Student: The target is an acyl carrier protein from Actinomycetes, and the starting binder is a nanobody.
Target sequence: MSTDVATAAETVRRIWTEVLGDAPGNGAGATFFESGGESITATRLVIRIEEELGAEIEVGDIFEEDPTLESLVRLVGARSGGSEVTP
Starting nanobody sequence: EVQLVESGGGLVQPGGSLRLSCAASGRTDLIDYMGWFRQAPGQEREFVALISLRGGYTDYSDSAKGRFTISRDNAKNTVYLQMNSLKPEDTGVYFCAAFVSVEGGQLYWGQGTQVTVSS

Structure prediction before any mutation:
Amino acid sequence: MSTDVATAAETVRRIWTEVLGDAPGNGAGATFFESGGESITATRLVIRIEEELGAEIEVGDIFEEDPTLESLVRLVGARSGGSEVTP
Amino acid sequence: EVQLVESGGGLVQPGGSLRLSCAASGRTDLIDYMGWFRQAPGQEREFVALISLRGGYTDYSDSAKGRFTISRDNAKNTVYLQMNSLKPEDTGVYFCAAFVSVEGGQLYWGQGTQVTVSS
């Protein structure tokens, strides 16, 4: 198990909570839009994720996927860990 | 502590072009990203474009891709939105936004500039 994965998940959860504000945590199964997300909060998520984790998530990814927190964690992991490990 | 002033809006025919500007003042050294959102009457603000001021990152909504280009002039603390091939559905008030990444993050808005695409 990589500590980078656990740290990324913790970071994404914190960012989600800070950005979506009024519905932290109780939306564990709720999607972005169900948690009150919209264009502004999607942009804040993307910015924070790019800054703190280097993962290039686009606003369009958020709108198309309408992720839950857990699926966002997976998406971020996929974008940040793609070719990190070479032979 | 950040102020934003948009300009460049107006009335244009379908297929036309406009260039919006957003000049930032105040603590501009704290701004990490700037972007554009738009709002049609009765609608929520919709993301249009985002640019980092310190890196090479840009992002566009699906409706903007291929038609709009966001750019920056850091010496003037200004971002631009070049809007080409305008359509009636692009009509709305265009707001500039600045994102400051100081602890907790801060979002600043301009007052908006009207874009009307109509015959």
How does the starting design sit on the target?

Tutor: Every structure here is a prediction, and every verdict on binding is read from those predictions, with nothing tested at the bench. Acyl carrier proteins shuttle growing acyl chains between enzymes. Residues are counted straight along each chain. In the model, the nanobody covers a helical stretch of the target from Ser39 to Glu51 and the loop around Glu56 to Val59. Binder Leu50 (CDR2) and Phe99 (CDR3) both rest on target Thr43 and Ile47. Tyr33 (CDR1) lies against Ile47 and Glu51 and hydrogen-bonds to Glu50. Framework residues join in: Phe37 covers Ser39, Ile40 and Thr43, Trp109 covers Ile40, and Phe47 touches Val59 while its backbone bonds to Ser39. The target side is rich in acid, yet binder Asp32, Asp59 and Asp62 each sit near a target glutamate.

Student: Take a variant with two edits, Tyr57Arg in CDR2 and Ser101Asn in CDR3. What happens?

Tutor: The modelled interaction gets stronger, and both edits enter the reference. Tyr57 lies on target Val46 and bonds to the backbone of Ile57; Arg57 instead forms a salt bridge with Glu50 and rests on Glu56. Ser101 hydrogen-bonds to Glu51, while Asn101 only lies against it. The backbone of binder Gly104 also gains a hydrogen bond to Arg48. A positive charge among glutamates probably helps, but the edits arrive together, so neither can claim the gain.

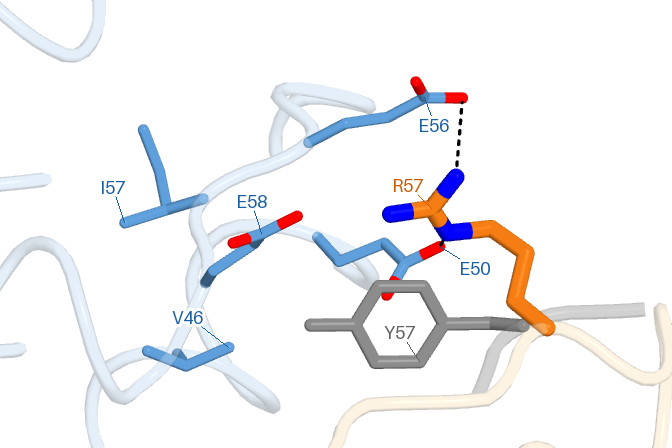
Close-up of Tyr57Arg, with the old side chain in gray, the new one in orange and target residues Val46, Glu50, Glu56, Ile57 and Glu58 in blue. Throughout, dashed lines are the polar contacts of just the one model drawn; the description keeps to bonds found in a majority of the models.

Student: Now Tyr33Ser, in CDR1. Tyr33 touches Ile47 and Glu51 and bonds to Glu50. Does a small hydroxyl side chain do the job?

Tutor: The modelled interaction gets much weaker, so the reference keeps Tyr33. The model offers no reliable placement for Ser33. Serine keeps a hydroxyl but has no ring, so it probably cannot cover Ile47 and reach Glu50 together.

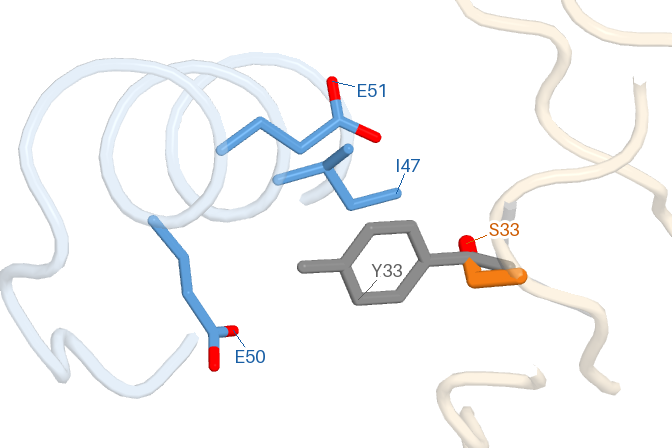
Close-up of Tyr33Ser, laid onto the earlier design's pose, with target residues Ile47, Glu50 and Glu51.

Student: What about Tyr33Ile, which is greasy rather than polar?

Tutor: Again the modelled interaction becomes much weaker, and the edit is dropped. Isoleucine could suit target Ile47, but it cannot hydrogen-bond to Glu50 through its side chain, which may be part of the cost. Its position is not predicted with confidence, so its actual contacts are unknown.

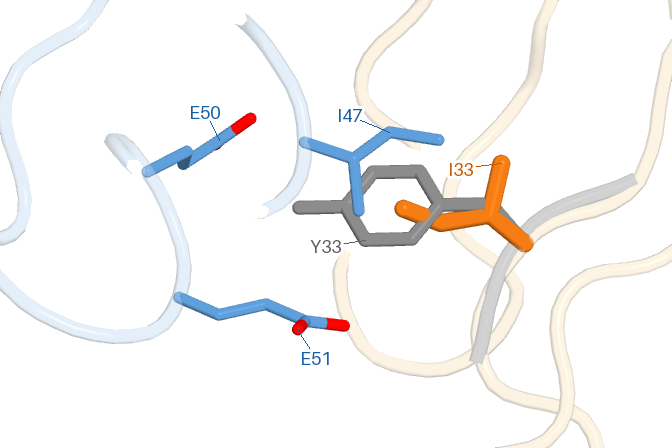
Close-up of Tyr33Ile, laid onto the earlier design's pose, with target residues Ile47, Glu50 and Glu51.

Student: Asp59 in CDR2 sits beside target Glu58, like charge near like charge. What does Asp59Leu do?

Tutor: It makes the modelled interaction weaker, though not drastically, and the reference keeps Asp59. The aspartate lies against Glu58 and its side chain bonds to the backbone of Val59. Leu59 makes only slight contact with Val46, Ile57 and Glu58, and Tyr33 no longer lies against Glu51. Losing the hydrogen bond probably costs more than easing the charge clash returns.

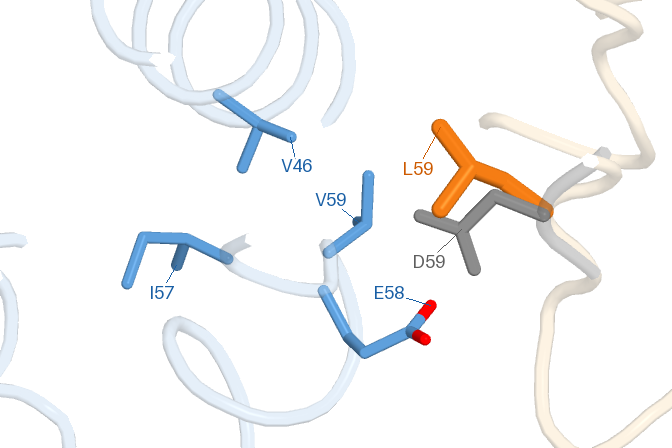
Close-up of Asp59Leu, with target residues Val46, Ile57, Glu58 and Val59.

Student: Next, a variant pairs Tyr33Trp with Arg54Ile. Arg54, in CDR2, only grazes Glu51. How does the pair fare?

Tutor: The modelled interaction is much weaker, and neither edit is kept. Tryptophan keeps an aromatic ring at position 33, while isoleucine removes a positive charge near acidic Glu51. Neither new side chain has a dependable modelled position, and the pairing hides which one does the harm.

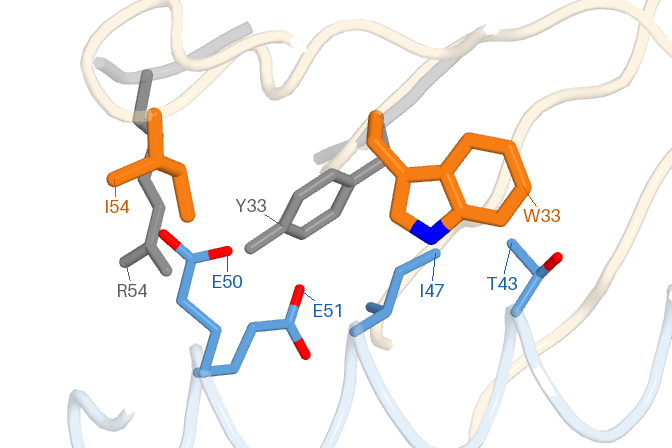
Close-up of Tyr33Trp and Arg54Ile, laid onto the earlier design's pose, with target residues Thr43, Ile47, Glu50 and Glu51.

Student: And Tyr33Val together with Asp59Ile?

Tutor: A much weaker modelled interaction, so the reference is unchanged. Both edits swap a hydrogen-bonding side chain for a purely greasy one: Tyr33 bonds to Glu50, and Asp59 to the backbone of Val59. Losing both bonds may explain the drop, but the model places neither replacement securely, and the shares cannot be separated.

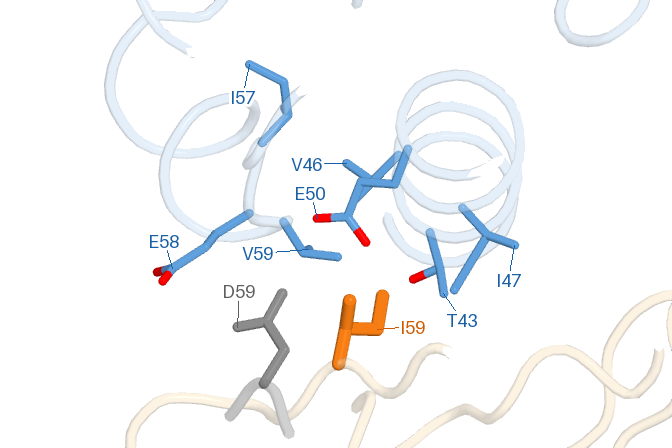
Close-up of Asp59Ile, with target residues Thr43, Val46, Ile47, Glu50, Ile57, Glu58 and Val59.

Student: Back to position 57, where the reference has arginine. What does Arg57His do?

Tutor: Here the modelled interaction gets much weaker, and Arg57 stays. His57 still hydrogen-bonds to Glu50 and still rests on Glu56, but the salt bridge is gone. Histidine is often uncharged near neutral pH, so the lost full charge is a likely reason. The Gly104 backbone bond to Arg48 disappears too.

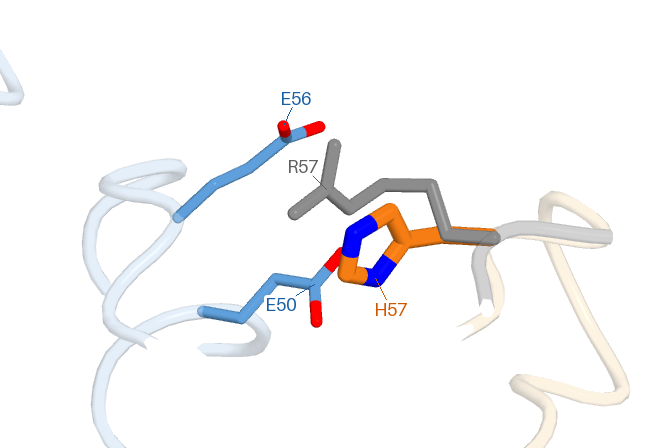
Close-up of Arg57His, with target residues Glu50 and Glu56.

Student: Consider Arg54Lys with Arg57Thr. One keeps its charge and the other loses it.

Tutor: The modelled interaction ends up much weaker, and the reference keeps both arginines. Threonine cannot form the salt bridge that Arg57 makes with Glu50, which fits the result. Still, Arg54Lys changes alongside it, and neither new side chain is placed with confidence, so the blame stays open.

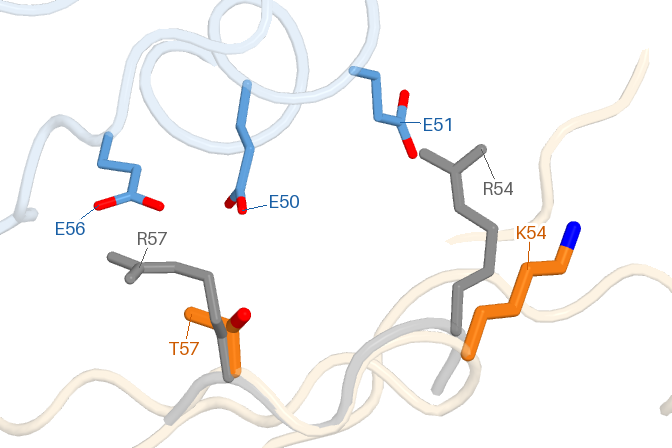
Close-up of Arg57Thr and Arg54Lys, laid onto the earlier design's pose, with target residues Glu50, Glu51 and Glu56.

Student: Could Tyr33Asn work, since asparagine can also hydrogen-bond?

Tutor: The modelled interaction gets much weaker, and Tyr33 remains. This time the nanobody settles in a different pose, where Asn33 rests on target Ile40 and bonds to Thr43 instead of meeting Ile47, Glu50 and Glu51. Asparagine can bond but lacks the tyrosine's ring, which may be why the original arrangement is not held.

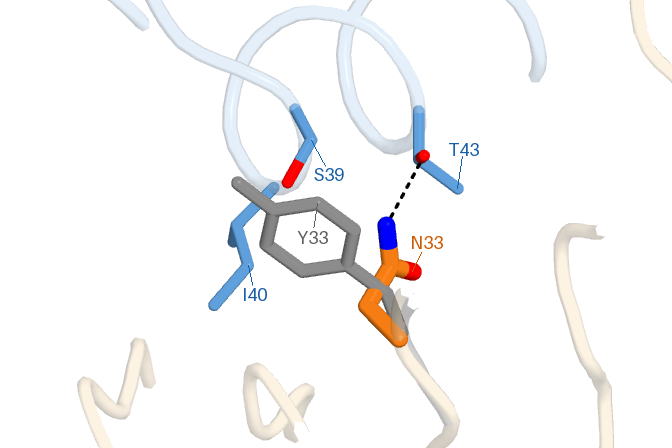
Close-up of Tyr33Asn, with the old binder laid onto the new pose and target residues Ser39, Ile40 and Thr43.

Student: Leu107 in CDR3 lightly touches target Ile40 and Arg44. What follows from Leu107Arg?

Tutor: A much weaker modelled interaction, and the edit is not carried forward. Arginine brings a positive charge towards Arg44, which is also positive, so repulsion is a plausible cause. The model does not settle where Arg107 goes, so that remains a guess.

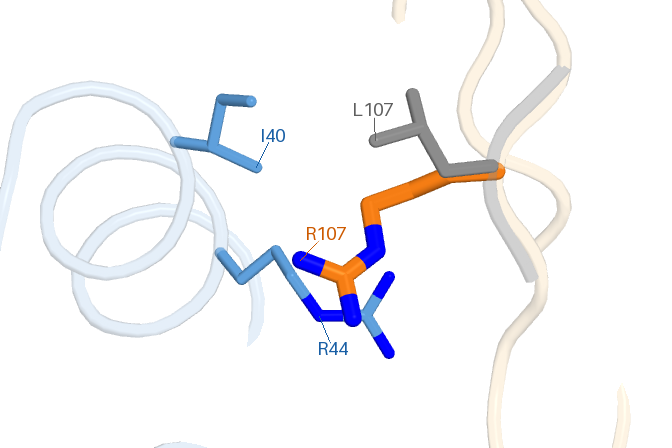
Close-up of Leu107Arg, laid onto the earlier design's pose, with target residues Ile40 and Arg44.

Student: Now Tyr33Val alongside Arg57Lys. Lysine keeps the positive charge at 57.

Tutor: The modelled interaction is much weaker, and the reference stands. Valine gives up the tyrosine's ring and its bond to Glu50, which may be enough to do the damage. Whether lysine could replace Arg57 by itself is not shown, because both edits change at once and neither side chain has a confident position.

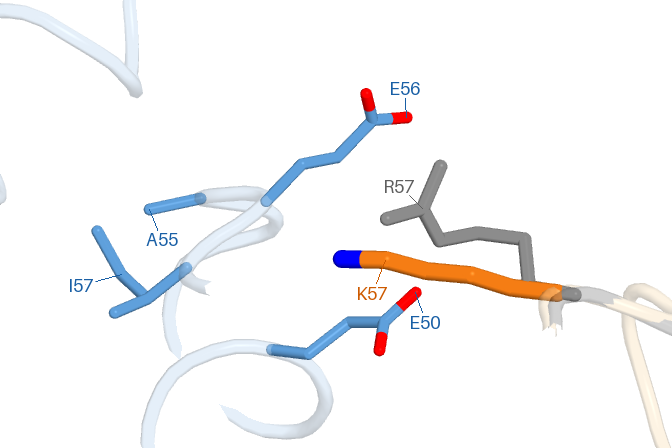
Close-up of Arg57Lys, laid onto the earlier design's pose, with target residues Glu50, Ala55, Glu56 and Ile57.

Student: And Arg57Leu on its own?

Tutor: That leaves the modelled interaction much weaker, so Arg57 stays. Leucine is uncharged and cannot pair with Glu50, a likely reason in a spot flanked by Glu50 and Glu56. No clear placement emerges for Leu57.

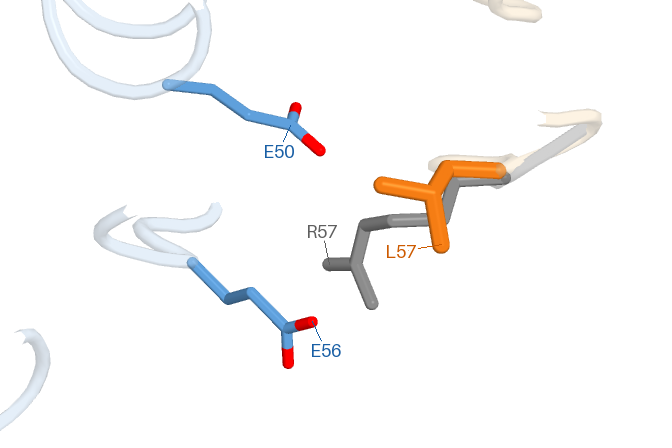
Close-up of Arg57Leu, laid onto the earlier design's pose, with target residues Glu50 and Glu56.

Student: Does adding Gly104Arg to Arg57Leu change the picture? Gly104 is the CDR3 residue whose backbone bonds to Arg48.

Tutor: Against the reference, the modelled interaction is still much weaker, and both edits are left out. Arg57Leu alone already brings a large loss, so this variant says little about Gly104Arg. Neither new side chain is positioned reliably. All that can be said is that an arginine at 104 does not make up for the one missing at 57.

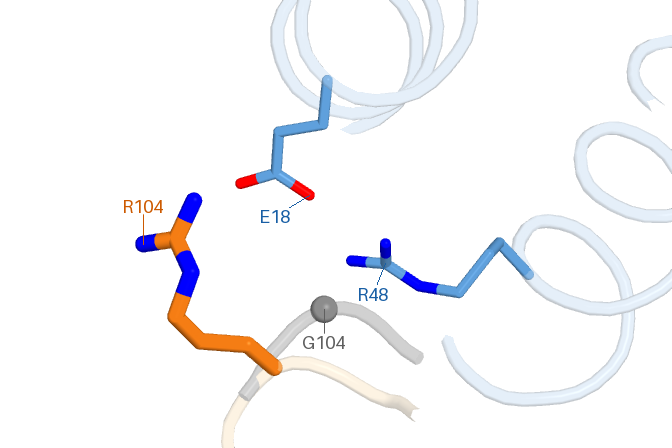
Close-up of Gly104Arg, laid onto the earlier design's pose, with target residues Glu18 and Arg48.

Student: Leu50 in CDR2 rests on Thr43 and Ile47. What if it becomes larger and aromatic, as in Leu50Tyr?

Tutor: The modelled interaction weakens greatly, and Leu50 is retained. Tyrosine is bulkier and carries a polar hydroxyl, so it may fit poorly where leucine meets Ile47. Its modelled position is too uncertain to show what it touches.

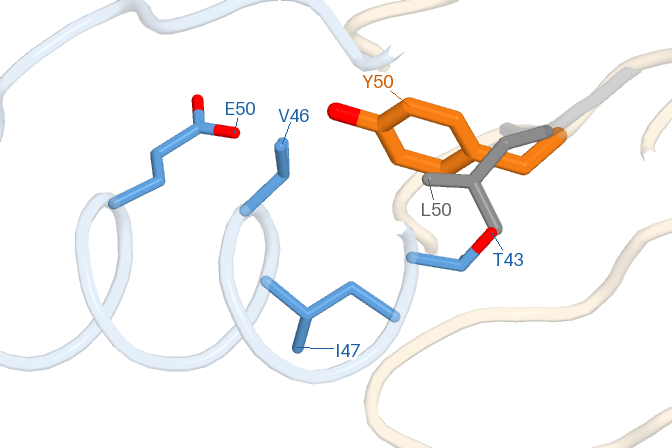
Close-up of Leu50Tyr, laid onto the earlier design's pose, with target residues Thr43, Val46, Ile47 and Glu50.

Student: Position 57 once more, with Arg57Asn, which is polar but uncharged?

Tutor: The modelled interaction gets much weaker, and arginine holds its place. Asparagine is shorter and has no charge to offer Glu50. Polarity alone therefore seems insufficient here, in line with the histidine variant, though the model gives no firm position for Asn57.

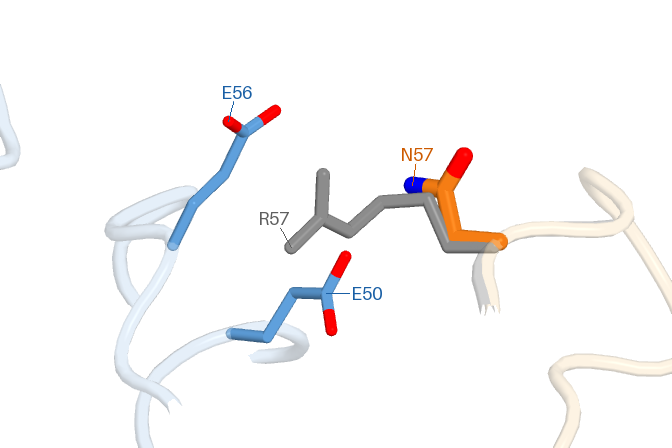
Close-up of Arg57Asn, laid onto the earlier design's pose, with target residues Glu50 and Glu56.

Student: In the reference, Phe99 in CDR3 covers Thr43, Arg44 and Ile47. Is Phe99Ile a fair swap, greasy for greasy?

Tutor: Not in the predictions: the modelled interaction gets much weaker, and Phe99 stays. Isoleucine is smaller and has no ring, so it probably covers less of that three-residue patch. Where it ends up is not predicted with any confidence.

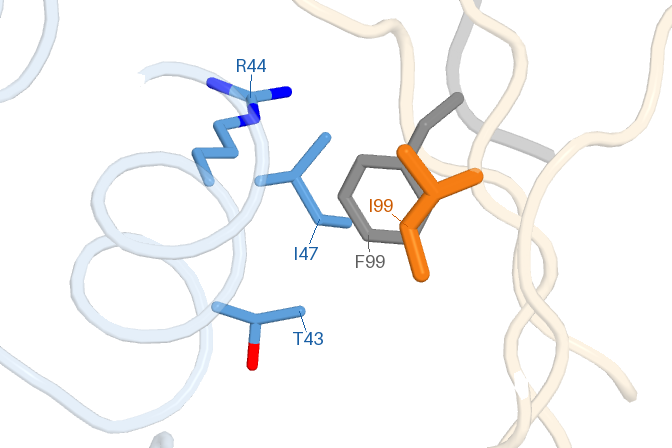
Close-up of Phe99Ile, with target residues Thr43, Arg44 and Ile47.

Student: Leu50Met looks gentler than the tyrosine edit. How does it do?

Tutor: The modelled interaction is much weaker here too, and the reference keeps Leu50. Methionine is also greasy and close to leucine in size, so bulk cannot be the whole story at this position. The contacts do not explain so large a drop, and Met50 has no trustworthy placement.

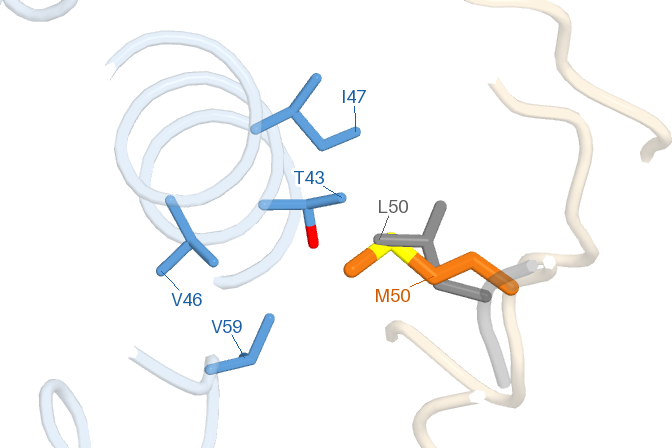
Close-up of Leu50Met, with target residues Thr43, Val46, Ile47 and Val59.

Student: Gln106 in CDR3 just grazes target Arg44. What does Gln106Asp bring?

Tutor: A stronger modelled interaction, so Asp106 joins the reference. A negative charge near Arg44 is a reasonable explanation, but a tentative one: Asp106 touches Arg44 as lightly as Gln106 does, and no salt bridge appears. The Gly104 backbone bond to Arg48 is lost here as well, so that bond does not seem essential.

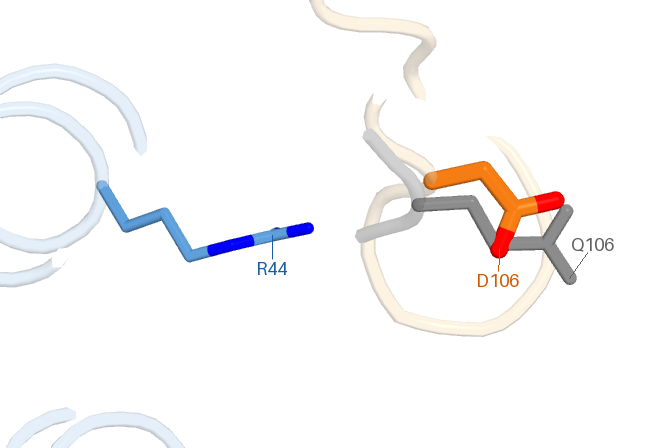
Close-up of Gln106Asp, with target residue Arg44.

Student: Position 101 now holds asparagine, which only brushes Glu51. What about Asn101Leu?

Tutor: The modelled interaction gets stronger, and Leu101 enters the reference. Leucine lies against both Ile47 and Glu51. The greasy contact with Ile47 is the likely benefit, since asparagine makes no such contact.

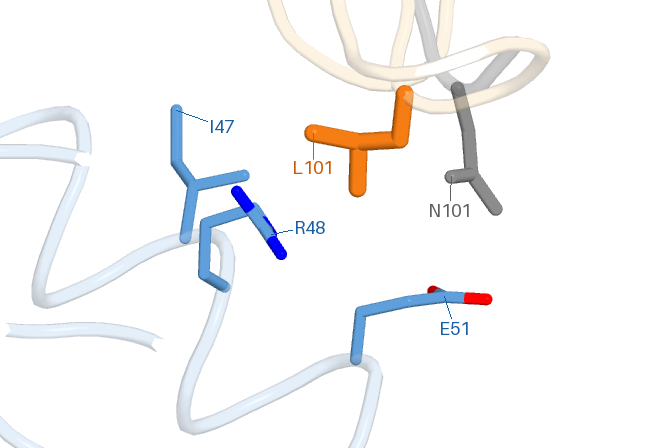
Close-up of Asn101Leu, with target residues Ile47, Arg48 and Glu51.

Student: So which design comes out on top, and how does it compare with the start?

Tutor: The best is the reference as it now stands, with Tyr57Arg, Ser101Leu and Gln106Asp relative to the start. Its modelled interaction is much stronger than the starting design's, though its predicted interface earns only moderate confidence.
Final nanobody sequence: EVQLVESGGGLVQPGGSLRLSCAASGRTDLIDYMGWFRQAPGQEREFVALISLRGGRTDYSDSAKGRFTISRDNAKNTVYLQMNSLKPEDTGVYFCAAFVLVEGGDLYWGQGTQVTVSS

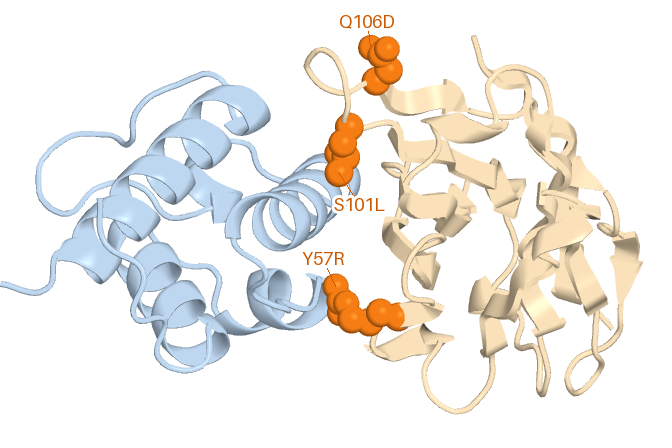
The whole final complex, with the target in pale blue, the binder in pale orange and the side chains that differ from the start as orange spheres.

Student: What does this target want from a binder, then?

Tutor: The predictions favor a greasy centre with charge matched around it. Around target Thr43 and Ile47, they favor leucine at binder position 50, where both tyrosine and methionine do badly, and phenylalanine at 99, where isoleucine does. Leucine at 101 adds cover on Ile47. Position 33 favors tyrosine, which joins a ring to a hydrogen bond with Glu50; serine, isoleucine and asparagine each fail alone, while tryptophan and valine are tried only beside other edits.

At 57, they favor arginine, facing Glu50 and Glu56. Histidine, leucine and asparagine all cost a great deal, and lysine alone is untested. Asp59 is worth keeping despite nearby Glu58, probably for its bond to the Val59 backbone. Near Arg44, an acid at 106 is favored and an arginine at 107 is not.

What to avoid, then, is losing the positive charge at 57, trimming the rings at 33 and 99, or placing positive charge beside Arg44. Framework residues Phe37, Phe47 and Trp109 also touch the target, but no variant tests them, so their importance remains an open question.